The target is the ribosomal subunit interface protein from Variovorax sp. JS1663.

Target sequence: MRQAVEIRFLGTEASPAVEAAAREKAMKLERFCGDIIACRIGIELAHKHQHQGRRFAVRIQVTVPGQELTISRVDNEDIHVALRDAFDGMRRQLEDVVRRNRDRHAGIDVAWQAQG

Starting minibinder: SDDEEEDLLDEIAQDFADAANNLDEEEFEKLARRRLKKEGVSIKTIRKEAKEYLKYYKKKIEESKGKPGDRDWYISTYKFQLKAYRRLKKLEQ

Predicted structure:
């Protein structure tokens, strides 16, 4: 099953190489979590503080059933590092969701068993 | 250095923006207070950093007039930052 992947470049030209890298990382994320419906990636050329120079800010939104998860902004001078770090952050968010769902199920099962 | 301090504040602000959008209020407060204690950073400092992100993205929205796709993306980003700012402001009170 294929997730929908959208990539938007803001304040910089689209790069086929960067787009391909982002799609590859999104596919790896889907292998980790098969429930992903959509993955939206924004890549922004940004300069917030004078000392930072030219930085690439990456934002990721992932839609799963019943929830939307966000990595709001990861910056780096190297766009591939920013992408890596943003997707690593999103994987950690997805791991937390899976763990919380298992803990909820385990708690329900234990309580039901204690009755019986 | 001053550059390392700004980068730390940016990292914390980004983490709190994620947490504010992904966690409920009680979970966010717990995470935020733990992280700020760990890093030795005040709530006021991070709230101010979050407000600077609001100013930054408000400017981007204005600058993207005539580029509807870009403008919509910046508005969405502003809304994520606003939720974090509001939660930090509440904790500061």
């Amino acid at each position: 099953m294929r997730q929908a992947v959208e990539i938007r470049f803001l304040g910089t030209e689209a790069s086929p190489a960067v787009e391909a890298a982002a799609r590859e990382k999104a596919m790896k994320l889907e292998r980790f979590c098969g429930d992903i419906i959509a993955c939206r990636i924004g890549i922004e050329l940004a300069h917030k503080h004078q000392h930072q120079g030219r930085r690439f800010a990456v934002r990721i939104q992932v839609t799963v059933p019943g929830q939307e998860l966000t990595i709001s902004r990861v910056d780096n001078e190297d766009i591939h590092v920013a992408l890596r770090d943003a997707f690593d952050g999103m994987r950690r968010q997805l791991e937390d969701v899976v763990r919380r769902n298992r803990d909820r199920h385990a708690g329900i099962d234990v309580a039901w068993q204690a009755q019986g | 250095s001053d550059d390392e301090e700004e980068d730390l504040l940016d990292e914390i602000a980004q983490d709190f923006a994620d947490a504010a959008n992904n966690l409920d209020e009680e979970e966010f407060e717990k995470l935020a207070r733990r992280r700020l204690k760990k890093e030795g950073v005040s709530i006021k400092t991070i709230r101010k950093e979050a407000k600077e992100y609001l100013k930054y993205y408000k400017k981007k929205i204005e600058e993207s007039k005539g580029k509807p796709g870009d403008r919509d993306w910046y508005i969405s980003t502003y809304k994520f930052q606003l939720k974090a700012y509001r939660r930090l402001k509440k904790l500061e009170q």

All structures and binding effects described here are computed predictions; none is measured.

Trial 1. If D2E and D7E were made, binding would probably improve. In the binder's first helix, position 2 goes from no steady contact to grazing target H51, while position 7 trades a hydrogen bond with H51 for one with target N76. Salt bridges also appear from binder D10, D18 and E27 to target R55, R73 and R100, respectively. Neither substitution can be credited alone, and both enter the current lead.

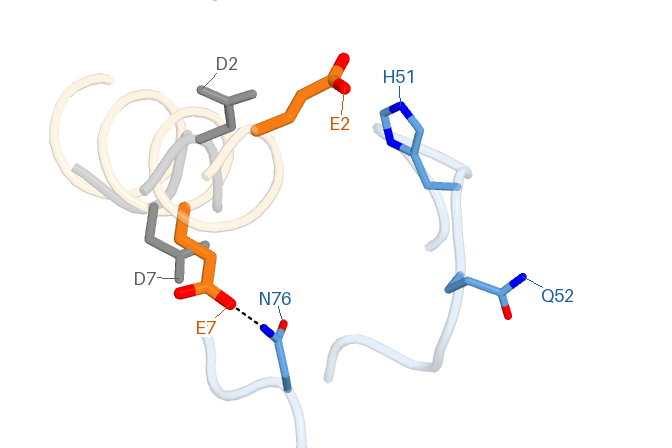
D2E and D7E near target H51, Q52 and N76, with old side chains gray, new ones orange and target residues blue. In every panel, a dashed line is a polar contact in that particular model; only those that persist from model to model count as bonds in the text.

Trial 2. In this binder, F80A is predicted to leave binding about the same. The ring in helix 4 rests against target T70, whereas alanine only brushes target R59. Binder D18 picks up contacts with T70, which may compensate. The current lead stands.

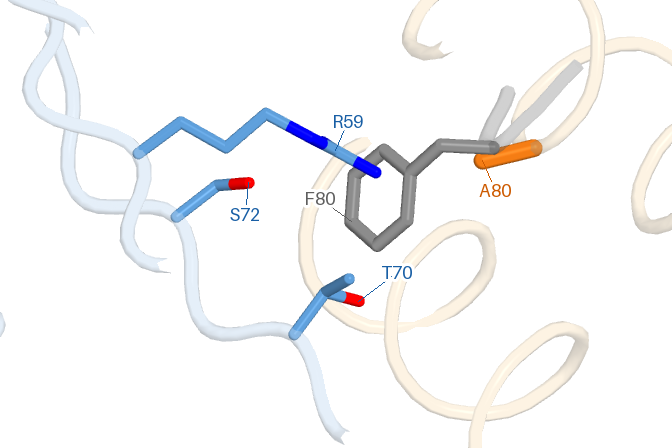
F80A with target R59, T70 and S72.

Trial 3. Should the binder carry E6Q and E49A, its affinity is expected to hold roughly steady. Q6 stays against target H49 but lets go of H51. In helix 3, A49 gives up a salt bridge to target K48 and a hydrogen bond to H49. These contacts seem dispensable in this pairing, which is not retained.

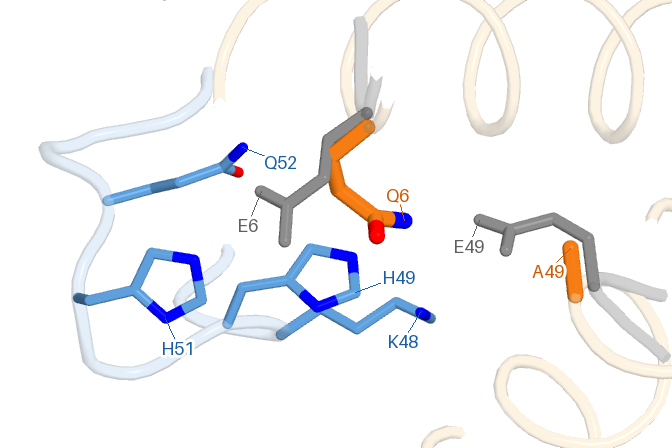
E6Q and E49A with target K48, H49, H51 and Q52.

Trial 4. It seems from the prediction that the E2W variant binds about as strongly as the current lead. Glutamate only skims target H51 and tryptophan finds no steady partner, so this end of the binder probably contributes little. E2 stays.

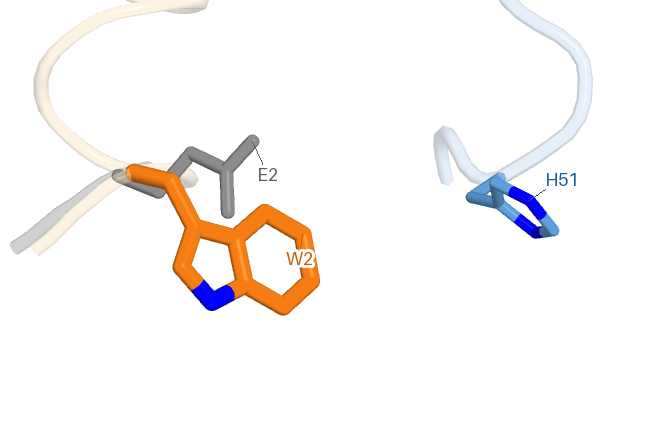
E2W with target H51.

Trial 5. If E27M and E49M were made, binding would probably be compromised. M27, in helix 2, loses the salt bridge to target R100 and just reaches target D109; M49 loses target K48 and H49. Removing acids that face basic residues is a plausible cause, though the share of each is unknown. Both are dropped.

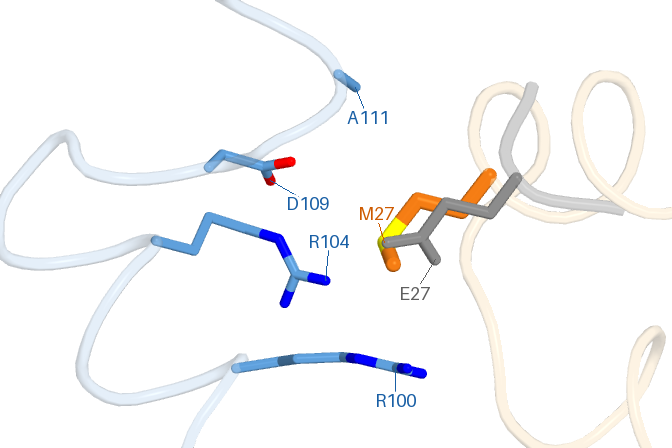
E27M with target R100, R104, D109 and A111.

Trial 6. In this binder, E49A with W73Q reduces predicted binding. A49 again has no steady partner. The W73 ring in helix 4 lies across target L10, R40, I41, G42, R59 and Q61, while glutamine keeps only L10. Since E49A is tolerated in trial 3, losing this broad surface is the likelier cause. The current lead is unchanged.

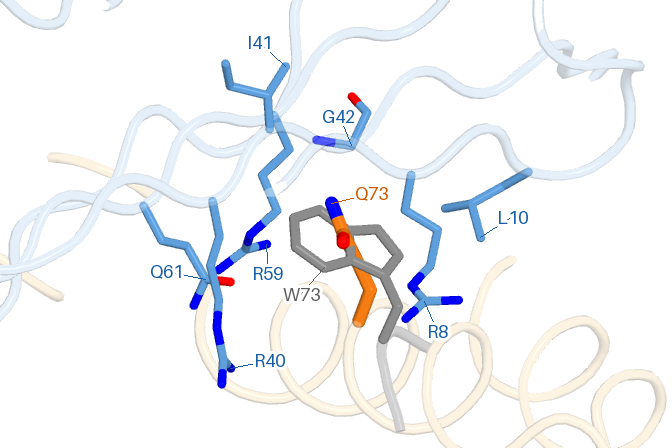
W73Q with target R8, L10, R40, I41, G42, R59 and Q61.

Trial 7. Should the binder carry E27V, its affinity is expected to fall. Valine cannot pair with target R100, and the links from binder D10 to target R55 and binder N22 to target Q93 also go, as in trial 5. These wider losses may matter, because the R100 bridge disappears in trial 4 at no evident cost. E27 stays.

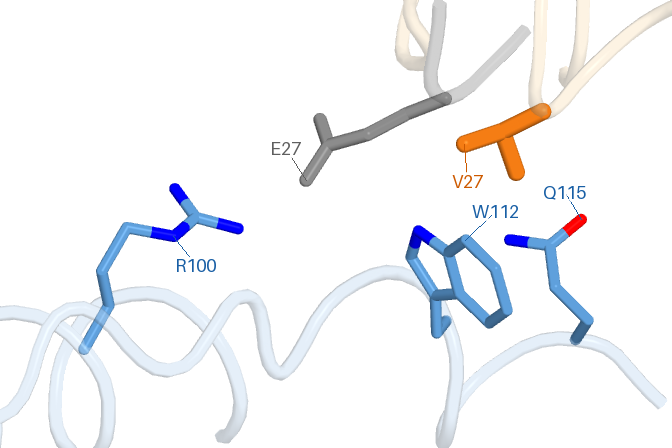
E27V with target R100, W112 and Q115.

Trial 8. The S76H variant seems, as modelled, to bind less strongly than the current lead. Histidine in helix 4 keeps serine's hydrogen bond to target Q61 and adds packing against it, while binder E27 loses target R100. The contacts do not clearly explain the decline, and serine is kept.

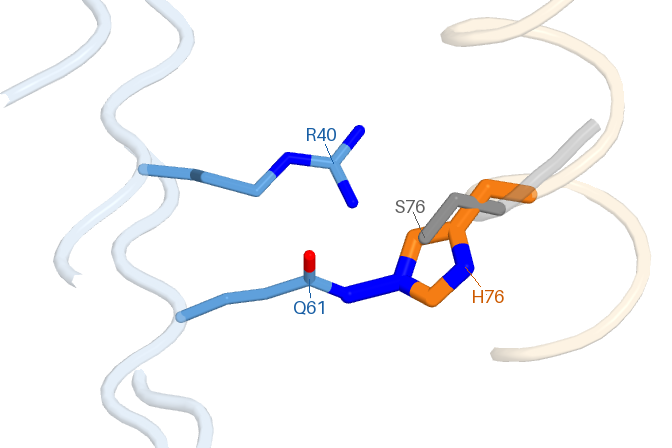
S76H with target R40 and Q61.

Trial 9. If F80Y were made, binding would probably weaken. The ring moves from target T70 to S72 and R73, and the binder shifts its pose. New hydrogen bonds form, but binder E7, D10 and D18 lose contacts with target N76, R55 and I71, respectively. Given that alanine is tolerated, the added hydroxyl may overfill the site. Tyrosine is set aside.

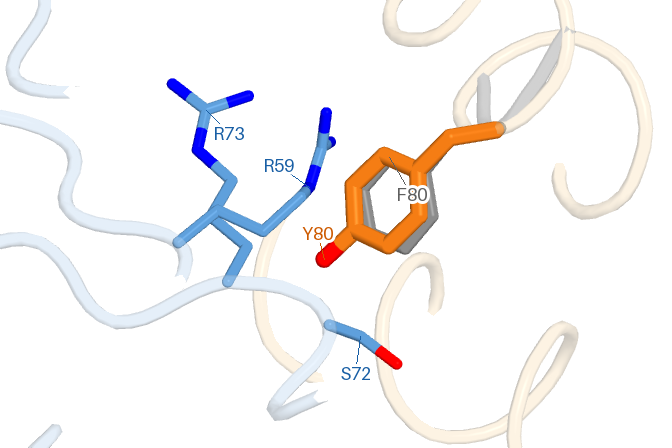
F80Y with target R59, S72 and R73, the old binder laid onto the new pose.

Trial 10. In this binder, Y74R is predicted to reduce binding. Arginine in helix 4 still contacts target L10 and adds a salt bridge to target E44, but binder E7, D10 and E27 lose their links to target N76, R55 and R100. An aromatic ring may suit the nonpolar leucine better than a flexible charged chain. Y74 remains.

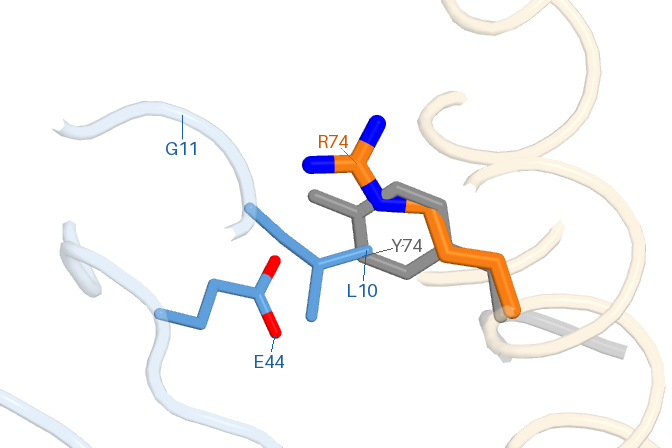
Y74R with target L10, G11 and E44.

Trial 11. Should the binder carry E49Q and G69S, its affinity is expected to fall sharply. Q49 loses target K48 and H49, while S69 turns a faint contact with target R8 into a hydrogen bond. Binder E6 and N22 also lose contacts. Glycine may allow a backbone shape needed at the start of helix 4, but neither substitution is tested alone. Both are discarded.

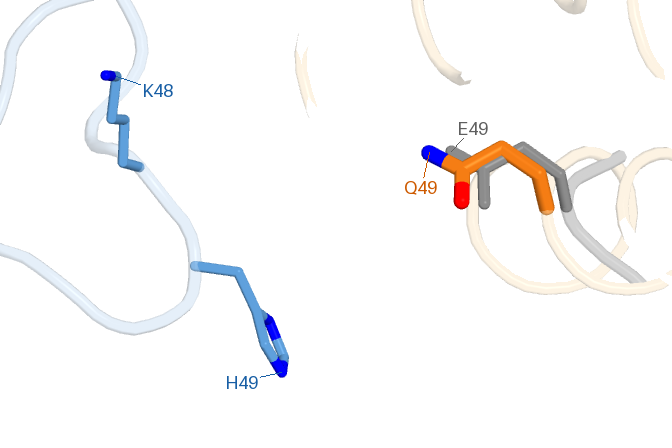
E49Q with target K48 and H49.

Trial 12. It seems that the Y56P variant binds less strongly than the current lead, by prediction. Tyrosine lies along target A46, H47 and K48 and hydrogen-bonds to the H47 backbone; proline barely reaches H47. It may also distort helix 3, since it lacks a backbone NH. Y56 is kept.

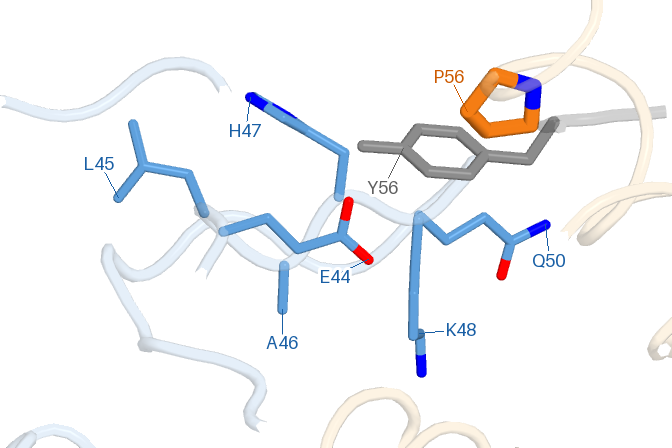
Y56P with target E44, L45, A46, H47, K48 and Q50.

Trial 13. If Y53L were made, binding would probably be little affected. Leucine in helix 3 rests against target K48 as tyrosine does, suggesting that nonpolar contact is enough here. Binder E27 and E49 lose their salt bridges without evident penalty. The current lead stands.

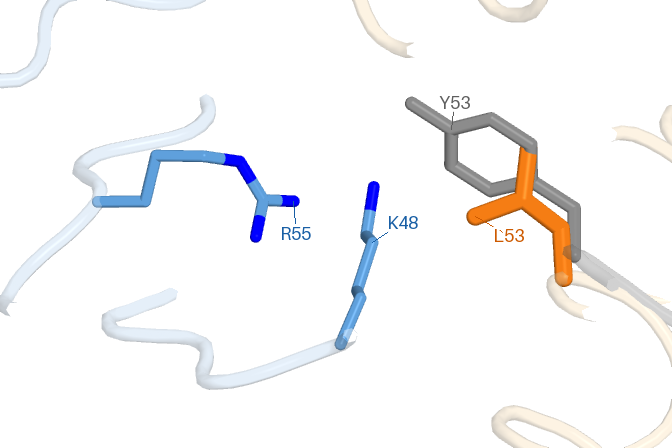
Y53L with target K48 and R55.

Trial 14. In this binder, Y56L with D70W greatly reduces predicted binding. No reliable bound arrangement emerges, so the new contacts are unknown. The pair removes both the tyrosine lying against target A46 to K48 and the helix 4 aspartate that bridges to target R8 and touches L10. Either loss, or the tryptophan's bulk, could be responsible. Neither substitution is kept.

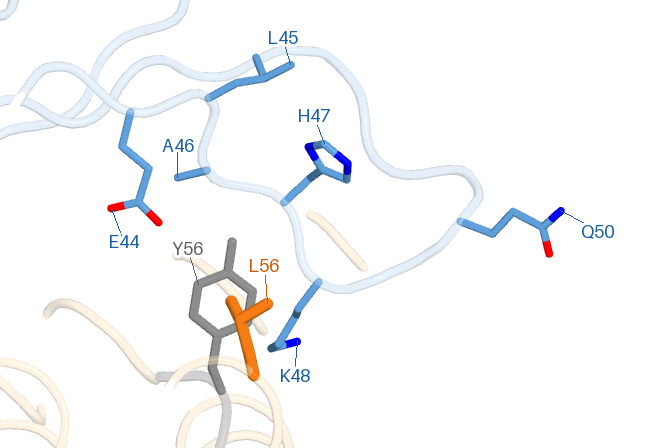
Y56L with target E44, L45, A46, H47, K48 and Q50.

Trial 15. Should the binder carry L23Y, its affinity is expected to rise. Leucine, in the loop after helix 1, hardly reaches target R100. Tyrosine settles against it and hydrogen-bonds to target Q93. A ring tipped with a hydroxyl probably suits this polar helical face, supplying both surface and a bonding partner. L23Y joins the current lead.

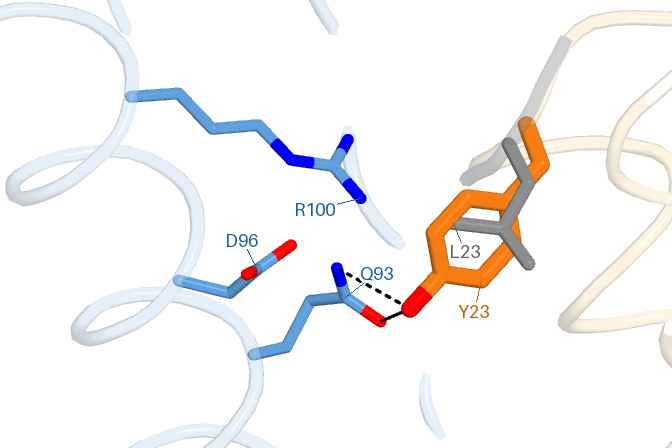
L23Y with target Q93, D96 and R100.

Trial 16. It seems that the F80T variant binds more strongly than the current lead, as computed. Phenylalanine now contacts target R59, Q61 and T70, whereas threonine only grazes R59. Elsewhere, binder D18 gains a hydrogen bond to target T70 and binder Y56 one to target E44, while binder N21 and T77 lose contacts. Less bulk may let the binder settle better, although alanine gives no gain on the earlier lead, so size is not the whole explanation. F80T is kept.

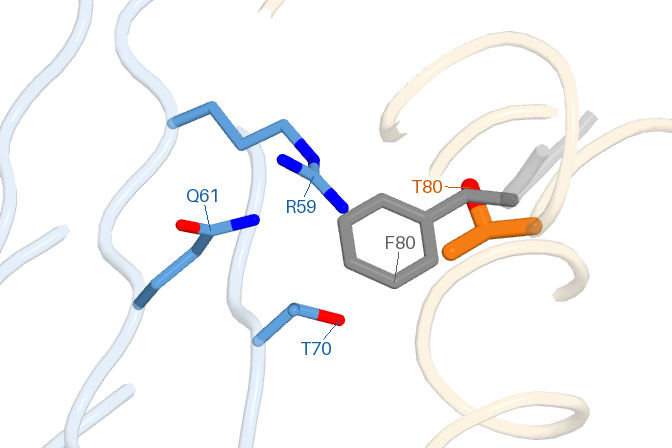
F80T with target R59, Q61 and T70.

The best design carries D2E, D7E, L23Y and F80T. Its modelled interface is confident, and it is predicted to bind far better than the starting minibinder.

Final sequence: SEDEEEELLDEIAQDFADAANNYDEEEFEKLARRRLKKEGVSIKTIRKEAKEYLKYYKKKIEESKGKPGDRDWYISTYKTQLKAYRRLKKLEQ

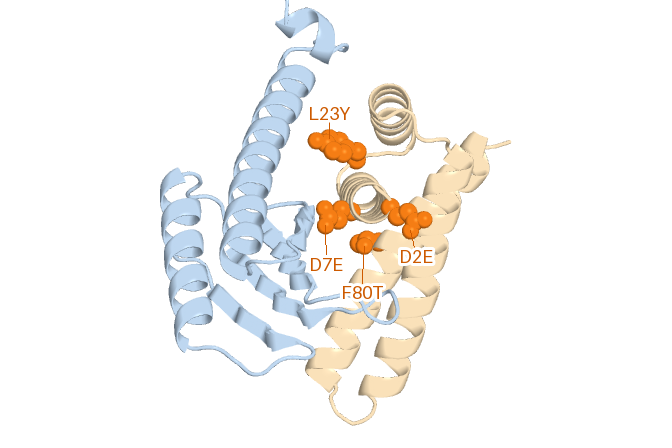
The final complex, with the target pale blue, the binder pale orange and side chains that differ from the start as orange spheres.

Against this target, the predictions favor aromatic side chains at distinct sites: binder W73 and Y74 over target L10 and the neighboring strands, binder Y56 along target A46 to K48, and binder Y23 against target Q93 and R100, within hydrogen-bonding reach of D96.

Around these, they favor acids facing basic target residues: binder D10 toward K48 and R55, D15 and D18 toward R73, and D70 toward R8. Binder E7 reaches target N76, while binder D18, N21 and N22 hydrogen-bond to the backbone of the target strand from E68 to S72. Most of these polar roles rest on modelled contacts rather than isolated substitutions.

Small polar residues are preferred at binder positions 76 and 80, near target R59 and Q61, while positions 2 and 53 tolerate the changes tried. The predictions argue against replacing the rings at binder 56, 73 and 74, putting nonpolar residues at 27, adding bulk at 76 or placing tyrosine at 80. They also disfavor the pairs E49Q with G69S and Y56L with D70W. A new local contact is no guarantee of better predicted binding when others are lost across the interface.